A phenylalanine sat on a loop of the target, right beside a proline, with a short helical stretch and a strand completing the site. The target was an acyl dehydratase from Polynucleobacter, and its partner was a 63-residue minibinder that met it with two helices and a tail loop. Every structure and every effect on binding here came from computation, and none from experiment.

The target sequence was: MLVTRFKDVSELKESIGREVGVSDWLQIDQDRIDQFAKATDDFQWIHTDPVRAAKESPFGKTIAHGFLSLSLIPHFMYSCLFFEHSQLTVNYGLNKLRFTSPVLVGSKLRAIFKTIQVTDINQGVQIEWLVTLEIEGQEKPALVGSFLIIVYHA

The binder began as: MSLDELMDENGEEVQEYLKELRKKTYKKALSNGLSEKEAREFTNEFMKEFVYDVLGGQYEVPE

In silico complex, binder last:
């Protein structure tokens, strides 16, 4: 896997407008979906009942909760982006976000990160990423959105 | 293309996708032996659950 390393704030700012990271693929299996269902108390048959999905779903398969895909963004980010002098990195928030395609069980997801903005704050920077969650073999993404982090003391 | 334009374009494509998905869902319900009334009711409920649970409630549920 290729890891992009940011030496300092200057390199972060120089990356504004560029695609800076692509994660590895992660396969979304039924066990992961079932664990997310349990964690969120959302056991709707479209996610958790493969037999019924085979018969009644237009997809013929179970599908992941939209928020399961969103929840993976920090994992993807830390797998391919590294901030050399960070003391603390915080998942800070989101701006615009769109869920754009279902993620069927067995699909592989990955994230692509593009730097939108880097803003100086007290003792660090706030970084805004454009995040695209790709589904392997599909042109339309699972999700497109703005993901915000704070990196302290870079 | 700006971030806003990209997101607006994807949103419009998703609304069109949902119209087609509704048609597929209805046809599958009929092929499973549901009456027209039953197929319509099943399709309405499936589309609502799909939009709210999978797509975050961000789109109109097609009629």
């Amino acid at each position: 896997m290729l890891v992009t390393r940011f030496k300092d704030v200057s390199e972060l700012k120089e990356s504004i407008g560029r695609e800076v990271g692509v994660s590895d693929w992660l396969q979304i299996d039924q066990d992961r979906i079932d664990q997310f269902a349990k964690a969120t108390d959302d056991f709707q048959w479209i996610h958790t009942d493969p037999v019924r999905a085979a018969k009644e779903s237009p997809f013929g398969k179970t599908i992941a909760h939209g928020f399961l895909s969103l929840s993976l963004i920090p994992h993807f980010m830390y797998s391919c982006l590294f901030f050399e002098h960070s003391q603390l990195t915080v998942n800070y928030g989101l701006n615009k976000l769109r869920f754009t395609s279902p993620v069927l069980v067995g699909s592989k997801l990955r994230a692509i990160f593009k730097t939108i903005q880097v803003t100086d704050i007290n003792q660090g920077v706030q970084i805004e990423w454009l995040v695209t969650l790709e589904i392997e073999g599909q042109e339309k993404p699972a999700l497109v959105g703005s993901f915000l982090i704070i990196v302290y003391h870079a | 293309m700006s971030l806003d334009e990209l997101m607006d374009e994807n949103g419009e494509e998703v609304q069109e996708y949902l119209k087609e998905l509704r048609k597929k869902t209805y046809k599958k319900a009929l092929s499973n032996g549901l009456s027209e009334k039953e197929a319509r009711e099943f399709t309405n409920e499936f589309m609502k659950e799909f939009v709210y649970d999978v797509l975050g409630g961000q789109y109109e549920v097609p009629e």

Step one was D8E+F50E. The binder's D8, on the first helix, only grazed target R98, while F50, on the second, nestled against target F59, I63 and P102. The variant was predicted to bind much more weakly. No reliable complex emerged, plausibly because a carboxylate is costly to bury among nonpolar side chains. The starting sequence remained the working design.

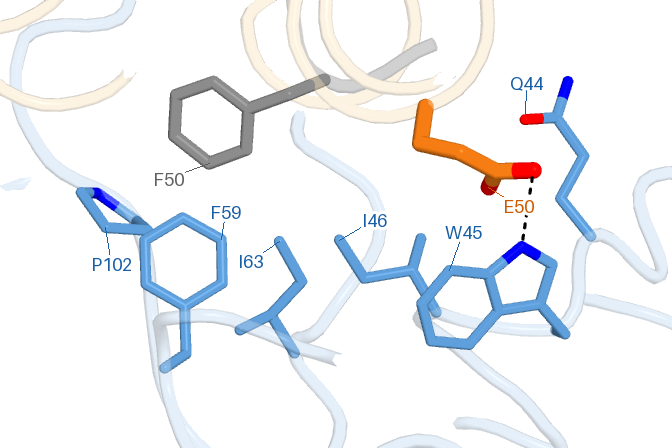
F50E is shown near target F59, I63 and P102, with the old side chain gray, the new one orange and the target's residues blue. Dashes in these pictures mark polar contacts in a single prediction; only those that persist from model to model count as bonds in the text.

Step two, Q58H+Y59W, changed the binder's tail. Q58 had hydrogen-bonded to the backbone of target L97 and F99 and leaned on R98, and Y59 had also bonded to the F99 backbone. Predicted binding was far weaker, and the binder's placement became uncertain. Hydrogen bonds demand precise geometry, which the new rings may have been unable to supply.

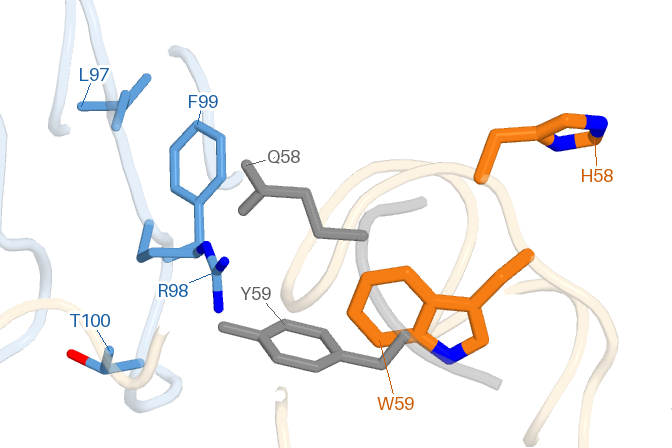
Q58H+Y59W is laid onto the earlier pose, beside target L97, R98 and F99.

Next came L3V+F42Y. The binder's L3 had brushed target I116 and L130, and F42 had rested on target W45 and E56. This pair was predicted to bind more weakly. V3 met I116, and Y42 kept W45 while bonding to the E56 backbone, but binder K28 and D53 each lost a hydrogen bond to the target's backbone. Accommodating the pair may have nudged the helices.

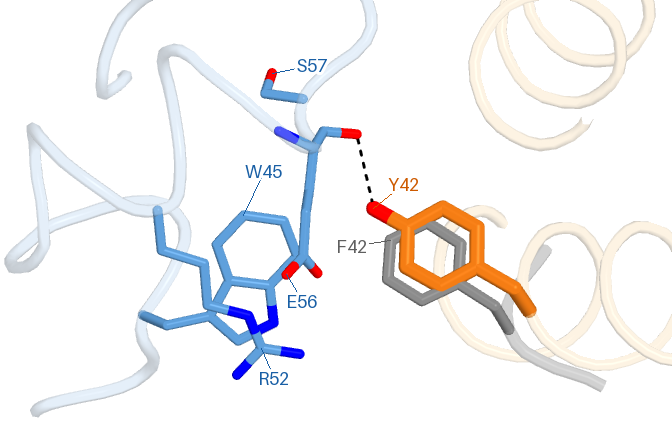
F42Y appears with target W45, R52, E56 and S57.

In step four, E49N+F50N replaced neighbors on the second helix, one lying against target Q44 and the other against F59, I63 and P102. The computation had it binding much more weakly, without a dependable pose. Asparagine was probably too small and polar to stand in for the ring, although either replacement could have contributed.

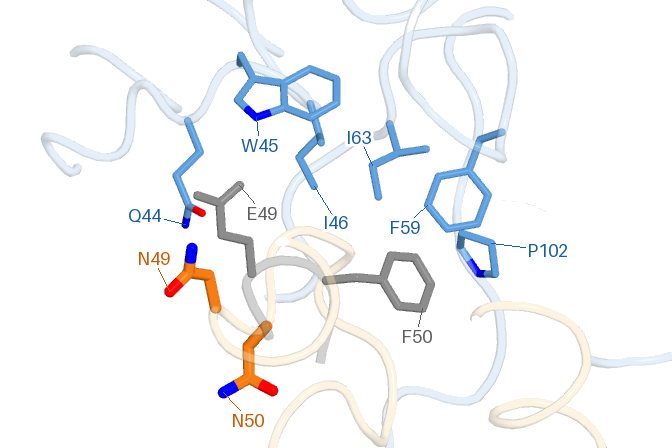
E49N+F50N is drawn among target Q44, I46, F59, I63 and P102.

Step five was N32H+F50I. The binder's N32 had bonded to the backbone of target K55, and F50 had occupied its nonpolar patch. The result was predicted to bind far more weakly. H32 preserved the bond and added contact with K55, whereas I50 scarcely reached F59 and I63 and lost P102. That suggested that hydrophobicity was not enough without reach.

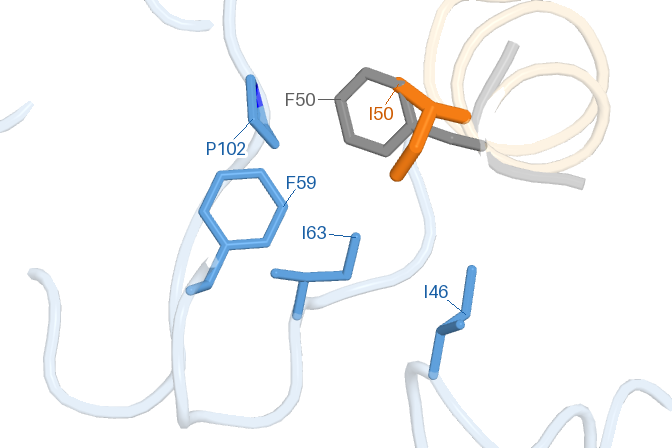
F50I is seen with target I46, F59, I63 and P102.

F50L+Y59R, the sixth step, changed that same ring along with the tyrosine bonded to the target's F99 backbone. Modelled binding weakened sharply, and the binder could not be placed with confidence. Leucine may have lacked the broad face of phenylalanine, and the new arginine may have been repelled by target R98.

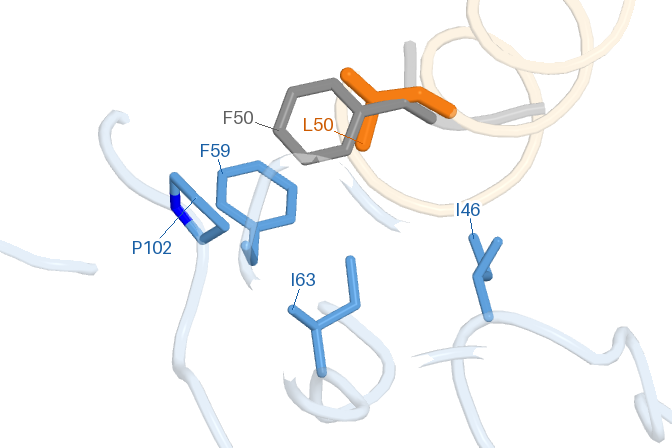
F50L is pictured alongside target F59, I63 and P102.

Step seven made the replacements L6M+L55I, where the binder's leucines had touched target V144 and F99, respectively. This variant was expected to bind much more weakly. With no trustworthy pose, contacts could not explain why. One possibility was that isoleucine, which branches close to the backbone, fitted poorly at the end of the second helix.

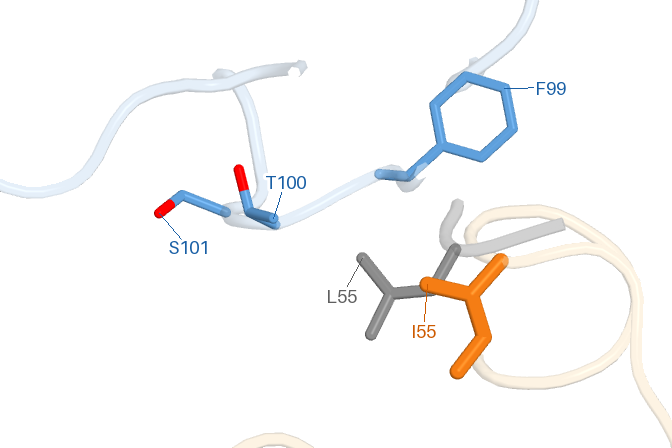
L55I is shown by target F99, T100 and S101.

Then came D53L+L55R. The binder's D53 had hydrogen-bonded to target H47 and, backbone to backbone, to G66, while lying near the like-charged D42. Binder L55 had rested on F99. The prediction was for far weaker binding, and no convincing complex formed. Any relief from repulsion was perhaps outweighed by losing the H47 bond and putting a charge at a nonpolar contact.

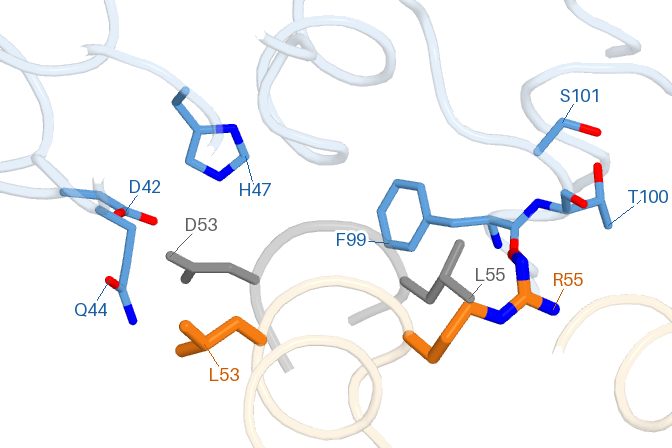
D53L+L55R appears with target D42, H47, F99 and T100.

Step nine, E49M+L55H, altered the binder's contacts with target Q44 and F99. It was predicted to bind more weakly. Yet M49 spread across Q44, W45 and I46, while H55 touched F99, T100 and S101 and bonded to the F99 backbone. The richer contacts did not explain the loss, though partly burying a polar histidine might have carried a cost.

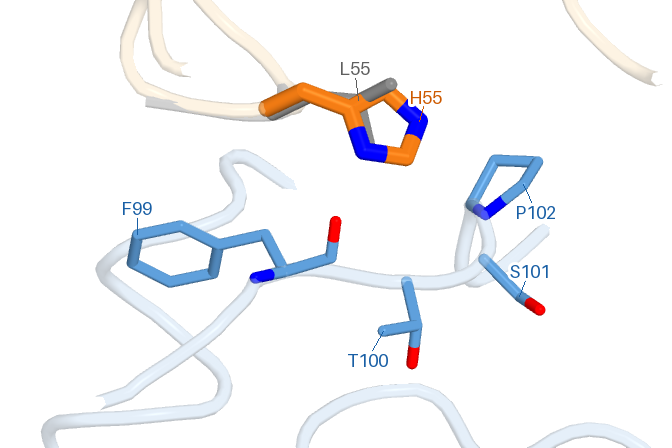
L55H is drawn beside target F99, T100, S101 and P102.

In step ten, L21F+K24T changed the first helix, where L21 had lain against target P58 and F59, and K24 against P58. Weaker binding was predicted. F21 kept both partners, but T24 made no lasting contact, and binder K28 let go of target S57. The shorter threonine, the bulkier ring or both probably disturbed the fit along this loop.

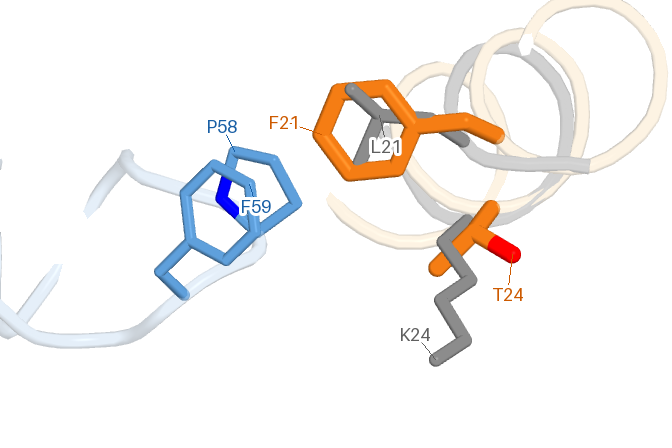
L21F+K24T is seen opposite target P58 and F59.

Step eleven returned to the tail with G56I+Q58D. G56 had hardly touched target F99, while Q58 had held the L97 and F99 backbone and contacted R98. The pair was computed to bind much more weakly. I56 found target F67, but D58 had no stable partner, binder Y59 lost its hydrogen bond, and binder N10 and V14 left target T100. Aspartate lacks glutamine's length and hydrogen-bond donor, and replacing a flexible glycine may also have redirected the tail.

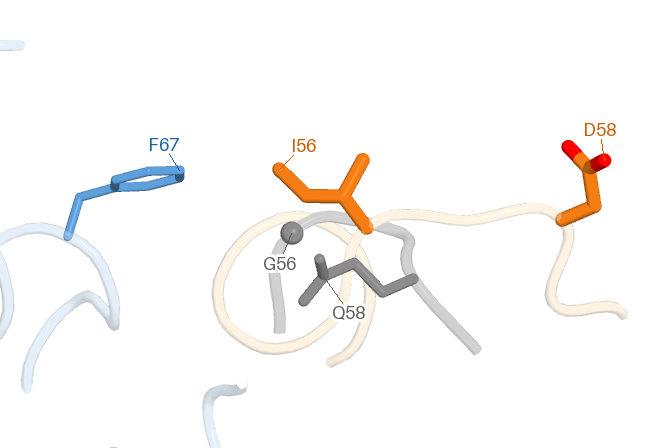
G56I+Q58D is shown with target F67, the old binder laid onto the new pose.

Step twelve was E49A+L55I, again at the positions facing target Q44 and F99. Predicted binding fell steeply. Both new side chains only skimmed the target, contacts with target T100 disappeared, and binder Q58 lost its bond to L97. Both variants containing L55I had fared badly, hinting that leucine's shape mattered, though that replacement was never tested alone.

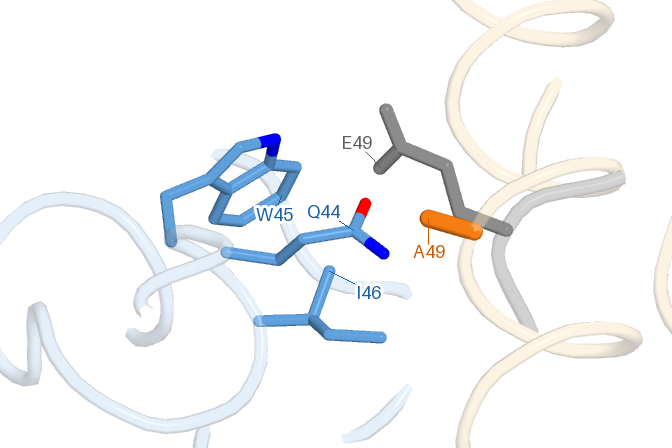
E49A is pictured with target Q44, W45 and I46.

Y17W+E49I followed as step thirteen. The binder's Y17 had touched target P102, and E49 had touched Q44. This variant was predicted to bind more tightly and became the working design. W17 spanned F59 and P102, while I49 reached I46 as well as Q44. Both plausibly extended the nonpolar contact around binder F50, and their shares could not be separated.

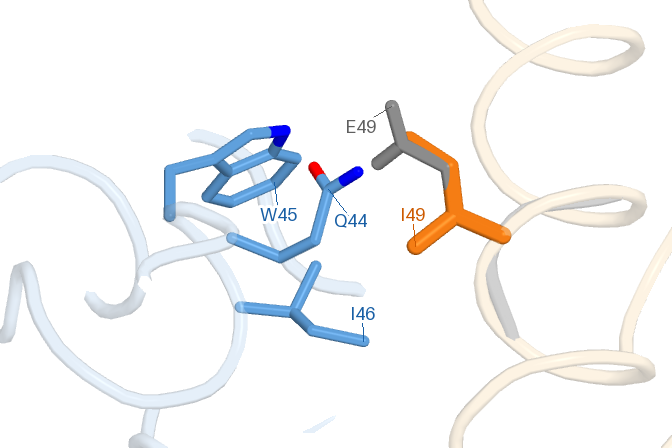
E49I is pictured with target Q44, W45 and I46.

On that background, step fourteen added G11K+E36K. The binder's G11 had just grazed target R98, and E36 had no regular partner. Predicted binding was essentially unchanged, so neither replacement was kept. K36 stayed out of contact, while K11 lay along R98, where favorable packing may have been offset by repulsion between positive charges.

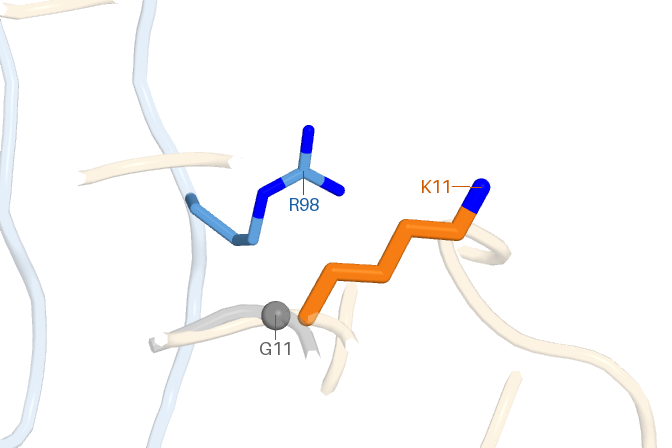
G11K is drawn next to target R98.

Step fifteen was N10L+G11K, pairing the same glycine with the asparagine that had rested on target T100. Tighter binding was predicted, and both replacements entered the working design. L10 contacted R98, T100 and V144, and K11 again lay along R98, although binder M7 lost L97 and D53 lost its G66 bond. Leucine likely suited the carbon-rich parts of those side chains. Step fourteen pointed toward it, but it was never tried without K11.

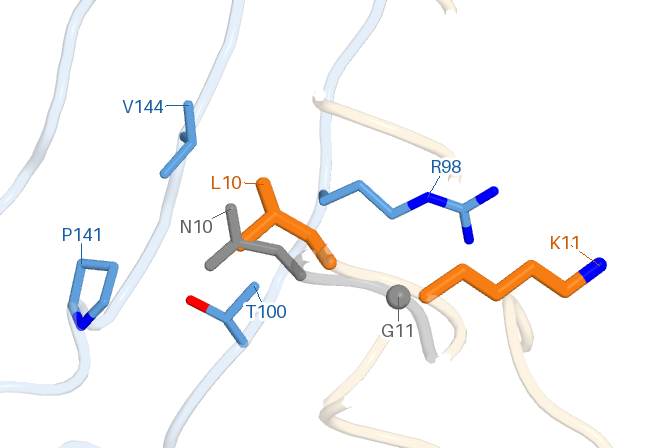
N10L+G11K appears among target R98, T100, P141 and V144.

In step sixteen, F50M+Q58R replaced the ring facing target F59, I63 and P102 and the glutamine bonded to L97 and F99. It was predicted to bind more weakly than the working design. M50 retained F59 and P102 but lost I63. R58 gave up the backbone bonds and sat against the like-charged target R98, which binder K11 no longer touched. Thinner packing, missing bonds and repulsion could all have contributed.

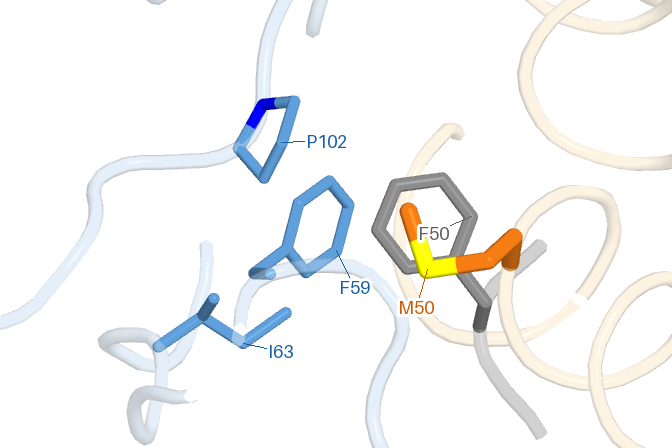
F50M is shown with target F59, I63 and P102.

Step seventeen was E12K+T25A. The binder's E12 had made no sustained contact, and T25 had leaned on target P58. The variant was predicted to bind about as tightly as before and was set aside. K12 remained uninvolved and A25 still met P58, so a methyl group apparently sufficed, even though binder K28 lost its bonds to the backbone of target A54 and S57.

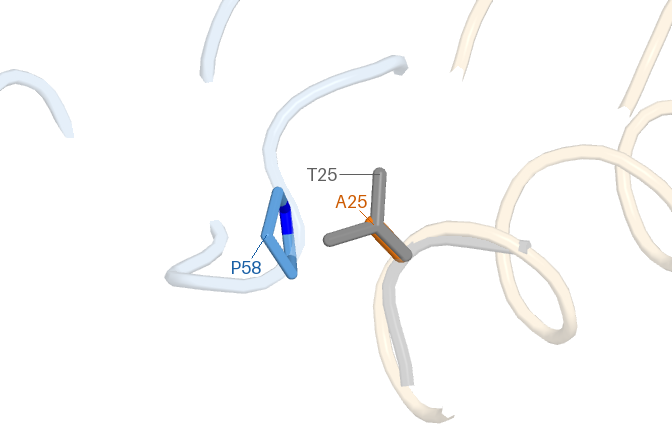
T25A is seen beside target P58.

The best design overall therefore carried N10L+G11K+Y17W+E49I. It was predicted to bind much more tightly than the start, with a confidently modelled interface.

Its sequence was: MSLDELMDELKEEVQEWLKELRKKTYKKALSNGLSEKEAREFTNEFMKIFVYDVLGGQYEVPE

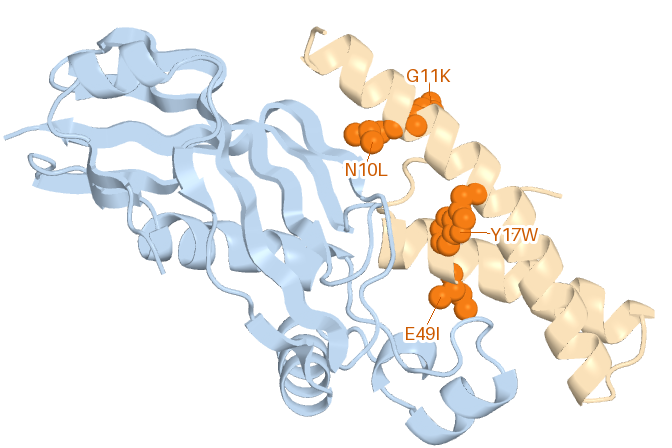
The whole final complex shows the target in pale blue, the binder in pale orange and the side chains of N10L+G11K+Y17W+E49I as orange spheres.

So what did this target want? The predictions favored phenylalanine at binder position 50, against target F59, I63 and P102. They also favored leucine at 55 against target F99, and glutamine at 58 bonding to the strand's backbone, with tyrosine at 59 beside it. Every variant that changed these positions lost ground, though always with a second replacement present. The gains came with wider nonpolar contact: tryptophan at 17 together with isoleucine at 49, and leucine at 10 together with lysine at 11. The predictions argued against polar or nonaromatic side chains at 50, β-branched or polar ones at 55, and tail changes that sacrificed backbone hydrogen bonds. They favored keeping those central contacts intact and building outward from their edges.